# Minibinder substitutions against a Rhizoctonia solani GmrSD domain protein

The target was a GmrSD restriction endonucleases C-terminal domain-containing protein from Rhizoctonia solani. Its site spanned helices and loops, combining hydrophobic patches, charged side chains and exposed backbone.

Target sequence: MYLNYLFALATLAAASPLGLDSGVGRRALPSPVDTAVAKQYLAELVVAQPVLSPPYDRKKFPHWISTGGKCDTRELVLYRDGQNVTRDSECRAVAGTWFSEYDGKSWTNALDLDIDHVVPLKEGWVSGAWNWTTERRRMFANDLVRPQLIAVTDRVNQAKGDKDPATWMPPLISYHCTYIRAWIEVKHFYELAVHPAEKDALVNYLSKCESPAFASDELVMGPDM

Starting 63-residue minibinder: MTELEKKLTEFVMKQFIKSQKKPVTEKIKAHTRNQIAGLVKELLEVEGMTEEKVKKFLKFQFL

All structures and effects on binding described here came from computational prediction, not from experiments. Each design was built on the current lead, initially the starting sequence, and compared with it. Residues belong to the binder unless marked as the target's.

## The end of helix 2 and its loop

The Glu47Pro design was predicted to bind more strongly than the starting sequence. In the loop after helix 2, Glu47 had made no lasting target contact, and proline only grazed target Arg87. That touch explained little, though proline's restricted backbone may have steadied the loop. This design became the current lead.

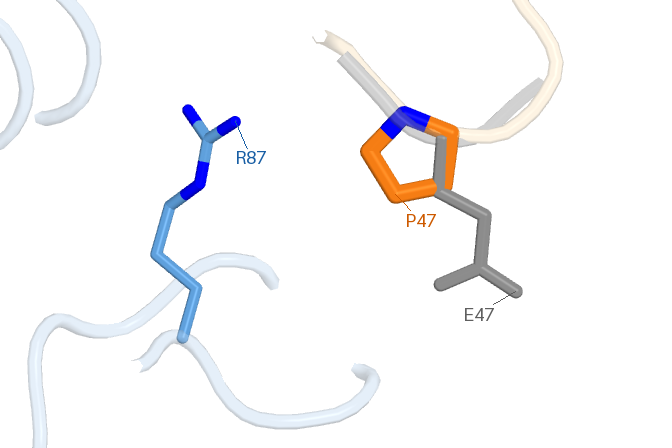
Glu47Pro beside target Arg87, with the old side chain in gray, the new one in orange and the target in blue. In every panel, a dashed line is a polar contact in that particular model; the text goes by what most predictions agree on, which may be fewer bonds.

Glu42Leu/Val46Ala appeared to improve modelled binding. On helix 2, Leu42 lay against target Leu76, Tyr79 and Arg80, as glutamate had, and probably suited their nonpolar surfaces better. In the loop, Val46 had rested on target Cys71, which alanine only brushed, while Pro47 gained packing and a backbone-to-backbone hydrogen bond with target Lys70. Neither substitution was assessed alone, and both were carried forward.

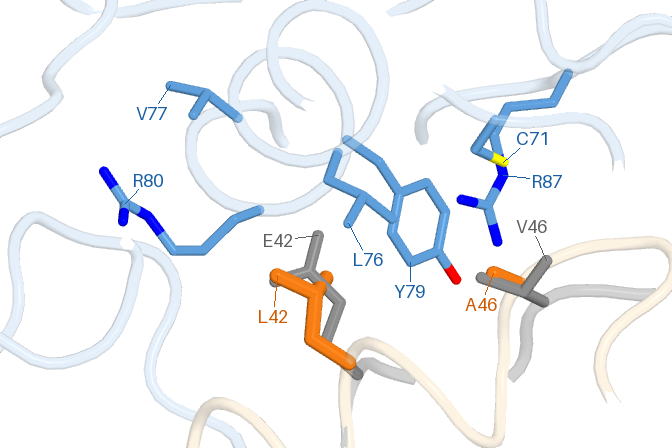
Glu42Leu/Val46Ala with target Cys71, Leu76, Val77, Tyr79, Arg80 and Arg87.

## Across the helical bundle

After Met13Phe/Phe57Ile, predicted binding moved downward from the current lead. Position 13, on helix 1, had no steady contact with the target in either form. On helix 3, Phe57 had covered target Ile65, Ser66, Thr67 and Leu144, but isoleucine reached only Thr67. The Pro47 hydrogen bond also disappeared, as did the salt bridge from Lys21 to target Glu191. Losing the broad ring was a plausible cause, although Phe13 might have disturbed the bundle. The pair was dropped.

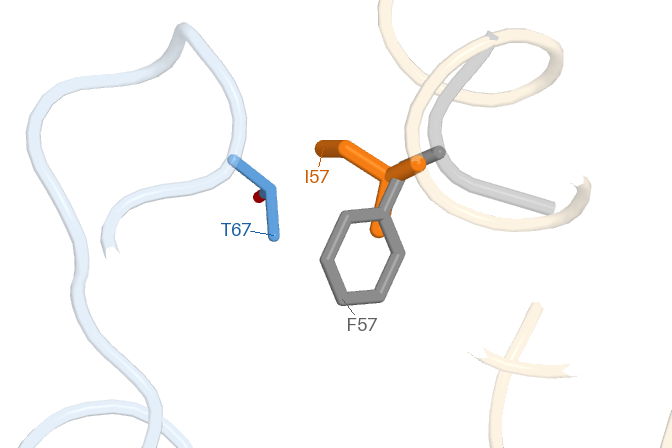
Phe57Ile near target Thr67, with the old binder laid onto the new pose.

Introduced into helix 2, Gln35Arg gave a computed affinity that was roughly conserved. Like glutamine, arginine hydrogen-bonded to the backbone of target Ser31 and leaned on target Val145. It also reached target Pro30 and replaced a hydrogen bond to target Glu185 with a salt bridge. The cost of partly burying a charge may have offset that pairing, and Gln35 stayed.

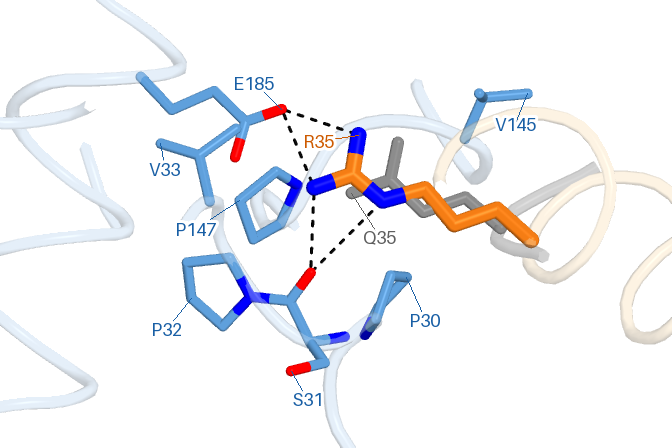
Gln35Arg among target Pro30, Ser31, Val145 and Glu185.

The predicted affinity conferred by Met1Leu/Lys41Asn about equalled that of the current lead. Neither the N-terminal residue nor position 41 on helix 2 engaged the target, before or after. Glu45 gained a hydrogen bond to target Tyr79 without evident benefit, and the substitutions were not kept.

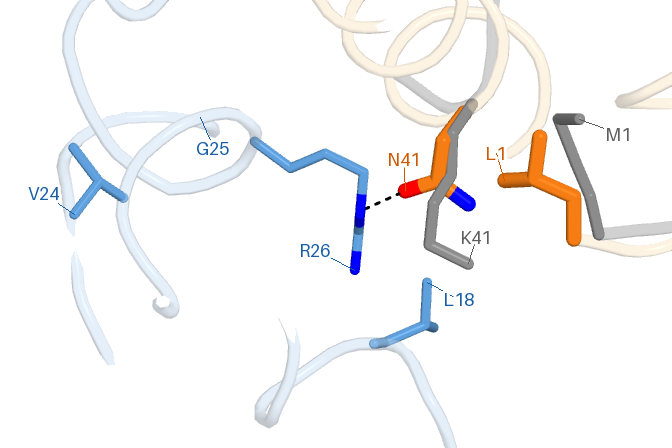
Met1Leu/Lys41Asn with target Leu18, Val24, Gly25 and Arg26.

When Val12Gly was assessed, the design bound more strongly than the current lead in the model. Neither valine nor glycine at this helix 1 position made a stable target contact. Elsewhere, Glu45 settled against target Tyr79, Met49 against target Gly68 and Phe60 against target Asn142, while Leu43 left target Thr67 and Phe57 left target Ile65. Removing the side chain may have let the helices adjust, but no direct contact explained the gain. Gly12 joined the current lead.

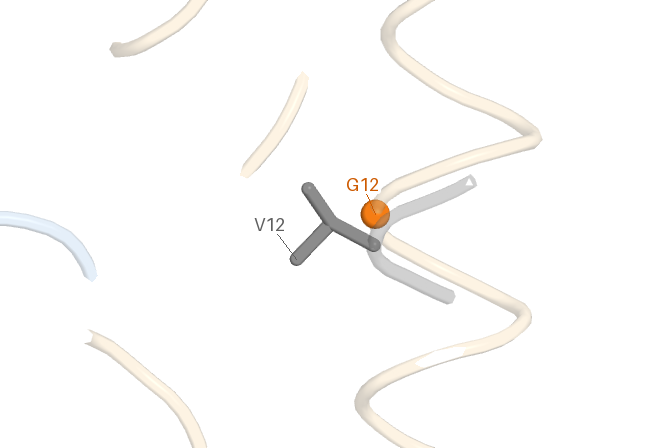
Val12Gly, with no target residue close enough to be drawn.

Ala46Lys/Phe57Thr appeared to impair predicted binding. Where alanine had made only light contact, Lys46 hydrogen-bonded to target Thr67 and Gly68 and lay along target Cys71 and Leu76. Thr57, however, lost the ring's contact with target Leu144 and scarcely reached target Thr67. The binder shifted, and Pro47 lost its hold on target Lys70. Either a crowded loop or reduced packing at position 57 could have outweighed the new bonds, and both substitutions were discarded.

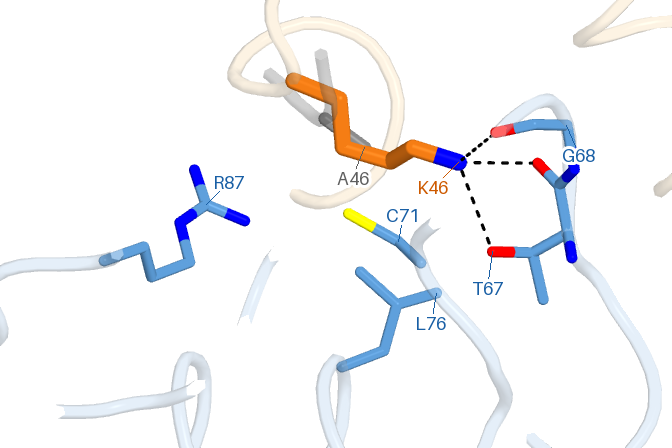
Ala46Lys with target Thr67, Gly68, Cys71, Leu76 and Arg87.

Per the model, binding after Gly38Ala moved neither clearly up nor down. Alanine generally favors a helix more than glycine does, but neither residue contacted the target from this spot on helix 2. The current lead kept Gly38.

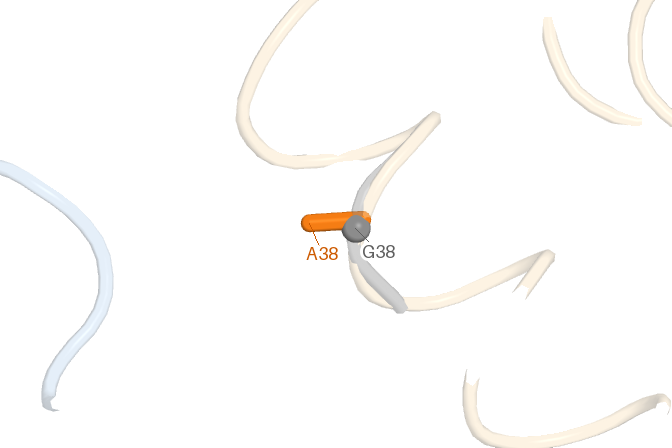
Gly38Ala, shown without target residues because none lay near enough.

## The contact faces of helices 2 and 3

Placed in the binder, Lys27Tyr/Phe60Val left the expected affinity essentially conserved. On helix 2, Tyr27 traded lysine's salt bridge with target Asp34 for packing and a hydrogen bond to that residue's backbone, and still touched target Val37. On helix 3, Phe60 had rested on target Ile65, Arg138, Met139 and Asn142, whereas valine only skimmed that patch. New contacts elsewhere, including Phe57 with target Ile65, may have compensated. The pair was not adopted.

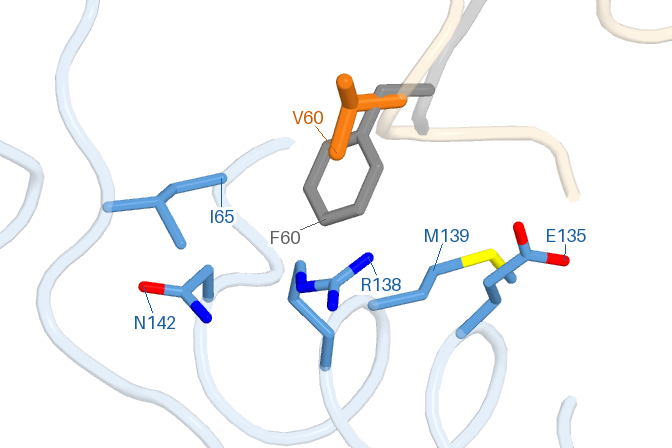
Phe60Val facing target Ile65, Glu135, Arg138, Met139 and Asn142.

The modelled affinity with Glu45Arg roughly matched that of the current lead. At the end of helix 2, Glu45 had formed a salt bridge with target Arg26 and lain against target Tyr79. Arginine lost both but kept the hydrogen bond from its own backbone to target Arg87. Tolerance of this charge reversal suggested that the salt bridge contributed little. Glu45 remained.

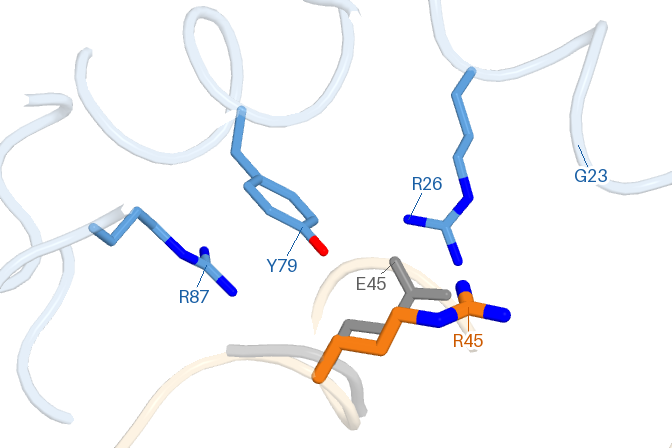
Glu45Arg with target Gly23, Arg26, Tyr79 and Arg87.

The Leu42Val/Glu45Gln design was predicted to bind about as strongly as the current lead. The shorter Val42 held target Leu76 and Arg80 but no longer reached target Tyr79. Gln45 gave up the salt bridge and hydrogen-bonded to that tyrosine. A smaller aliphatic residue thus seemed adequate at position 42, at least alongside Gln45, but neither substitution was retained.

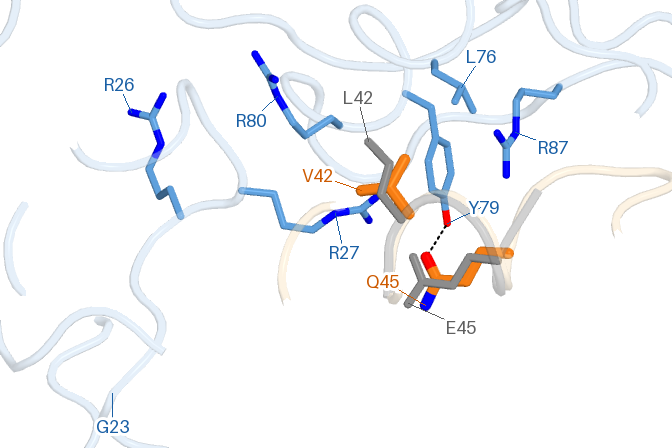
Leu42Val/Glu45Gln beside target Arg26, Leu76, Tyr79, Arg80 and Arg87.

Lys41Thr appeared to have no appreciable effect on computed binding. Like lysine and asparagine before it, threonine found no steady partner on the target, suggesting that this helix 2 position mattered little to the interface. The current lead was unchanged.

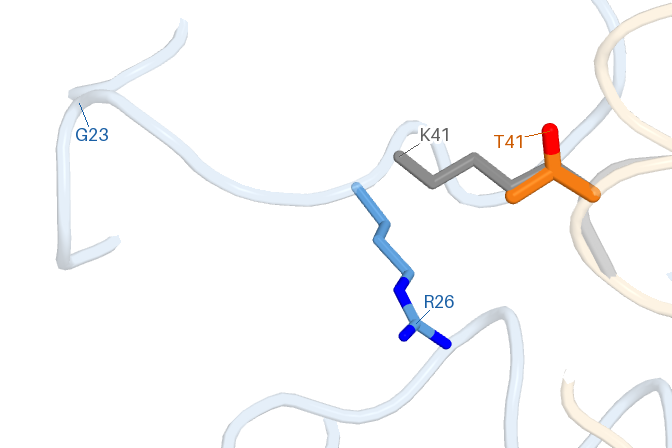
Lys41Thr with target Gly23 and Arg26.

Predicted binding after Phe60Gln stayed about level with the current lead. Glutamine replaced the ring's broad packing with glancing contacts to target Ile65 and Met139. As in the Val60 design, Phe57 regained target Ile65, Leu43 regained target Thr67, and Ile36 met target Val145. This single substitution indicated that the ring at position 60 was dispensable, perhaps because other residues took up the packing. Phe60 was left in place.

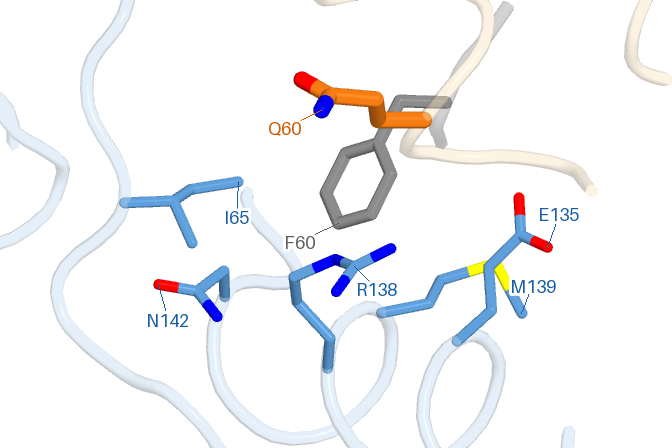
Phe60Gln facing target Ile65, Glu135, Arg138, Met139 and Asn142.

Introduced together, Leu42Phe/Gln61Glu gave a predicted affinity that was severely compromised. On helix 3, Gln61 had hydrogen-bonded to the backbone of target Asn142, Leu144 and Val145. Glutamate, similar in shape but lacking the amide donor, lost those bonds and put its charge near target Asp143, although it gained a salt bridge with target Arg146. Phe42 lost contact with target Tyr79, as Val42 had without a net penalty. Glu61 was therefore the likelier cause, though the bulk of Phe42 could not be excluded. The pair was rejected.

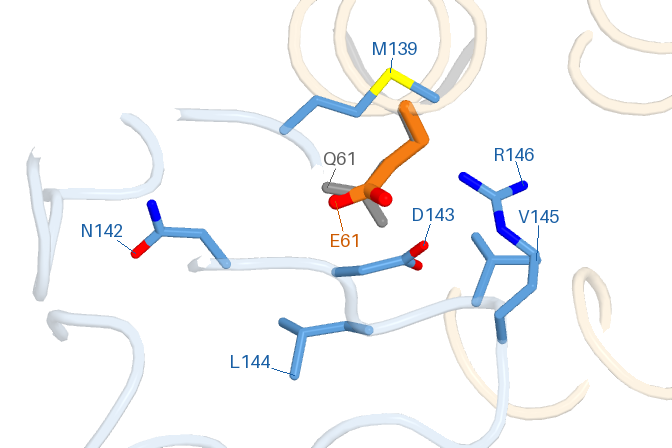
Gln61Glu with target Met139, Asn142, Asp143, Leu144, Val145 and Arg146.

The computed affinity conferred by Phe60His/Gln61Val trailed that of the current lead. His60 only grazed target Glu135 and Met139, while Val61 lost glutamine's hydrogen bonds and sat loosely by target Met139, Val145 and Arg146. Since position 60 had tolerated other replacements, the missing Gln61 amide again seemed the better explanation, although it was not isolated. Neither substitution was carried forward.

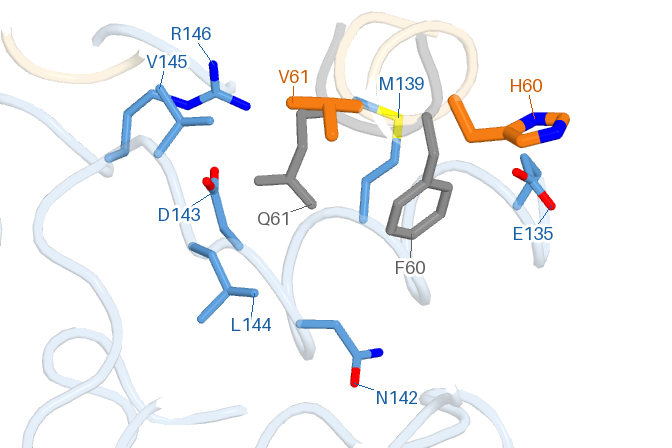
Phe60His/Gln61Val with target Glu135, Met139 and Asn142 through Arg146.

Assessed in the model, the Glu45Val/Lys53Ser design bound about as strongly as the current lead. Val45 lost the salt bridge to target Arg26 but preserved the packing with target Tyr79 and the backbone bond to target Arg87. On helix 3, Ser53 still touched target Gly68, without lysine's hydrogen bond to its backbone. Both lost interactions seemed expendable, and the current lead stood.

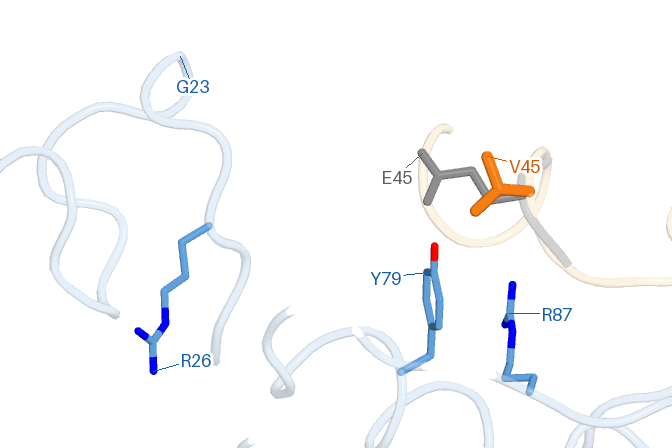
Glu45Val with target Gly23, Arg26, Tyr79 and Arg87.

## The whole interface

The best design carried Val12Gly/Glu42Leu/Val46Ala/Glu47Pro. It was predicted to bind far better than the starting sequence, with a confidently modelled interface.

Its sequence: MTELEKKLTEFGMKQFIKSQKKPVTEKIKAHTRNQIAGLVKLLLEAPGMTEEKVKKFLKFQFL

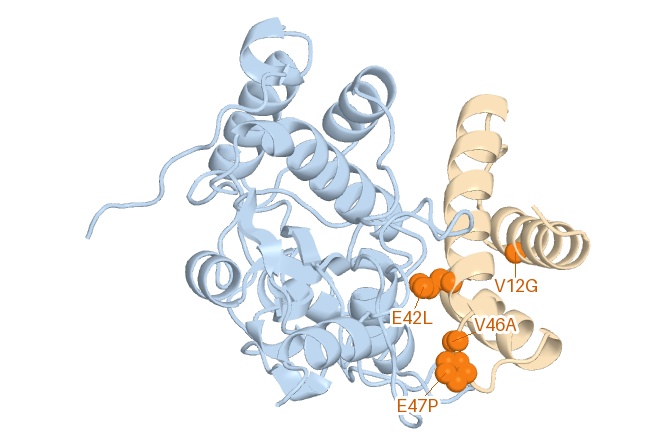
The whole complex, with the target in pale blue, the binder in pale orange and side chains that differ from the start as orange spheres.

On helix 3, the predictions favored a glutamine amide at position 61 to bond with the target's backbone, and a large aromatic residue at 57 to span target Thr67 and Leu144, both inferred from paired substitutions. They also favored an aliphatic residue at 42 against target Leu76 and Arg80, together with a small residue at 46, proline at 47 and, away from the interface, glycine at 12. Position 35 accepted glutamine or arginine as a donor to target Ser31 and Glu185, while positions 27, 38, 41, 45, 53 and 60 tolerated the replacements tried. The changes to avoid were those seen in designs with weaker predicted binding: shrinking Phe57, replacing Gln61 with an acidic or nonpolar residue and, less certainly, adding bulk at 13, 42 or 46.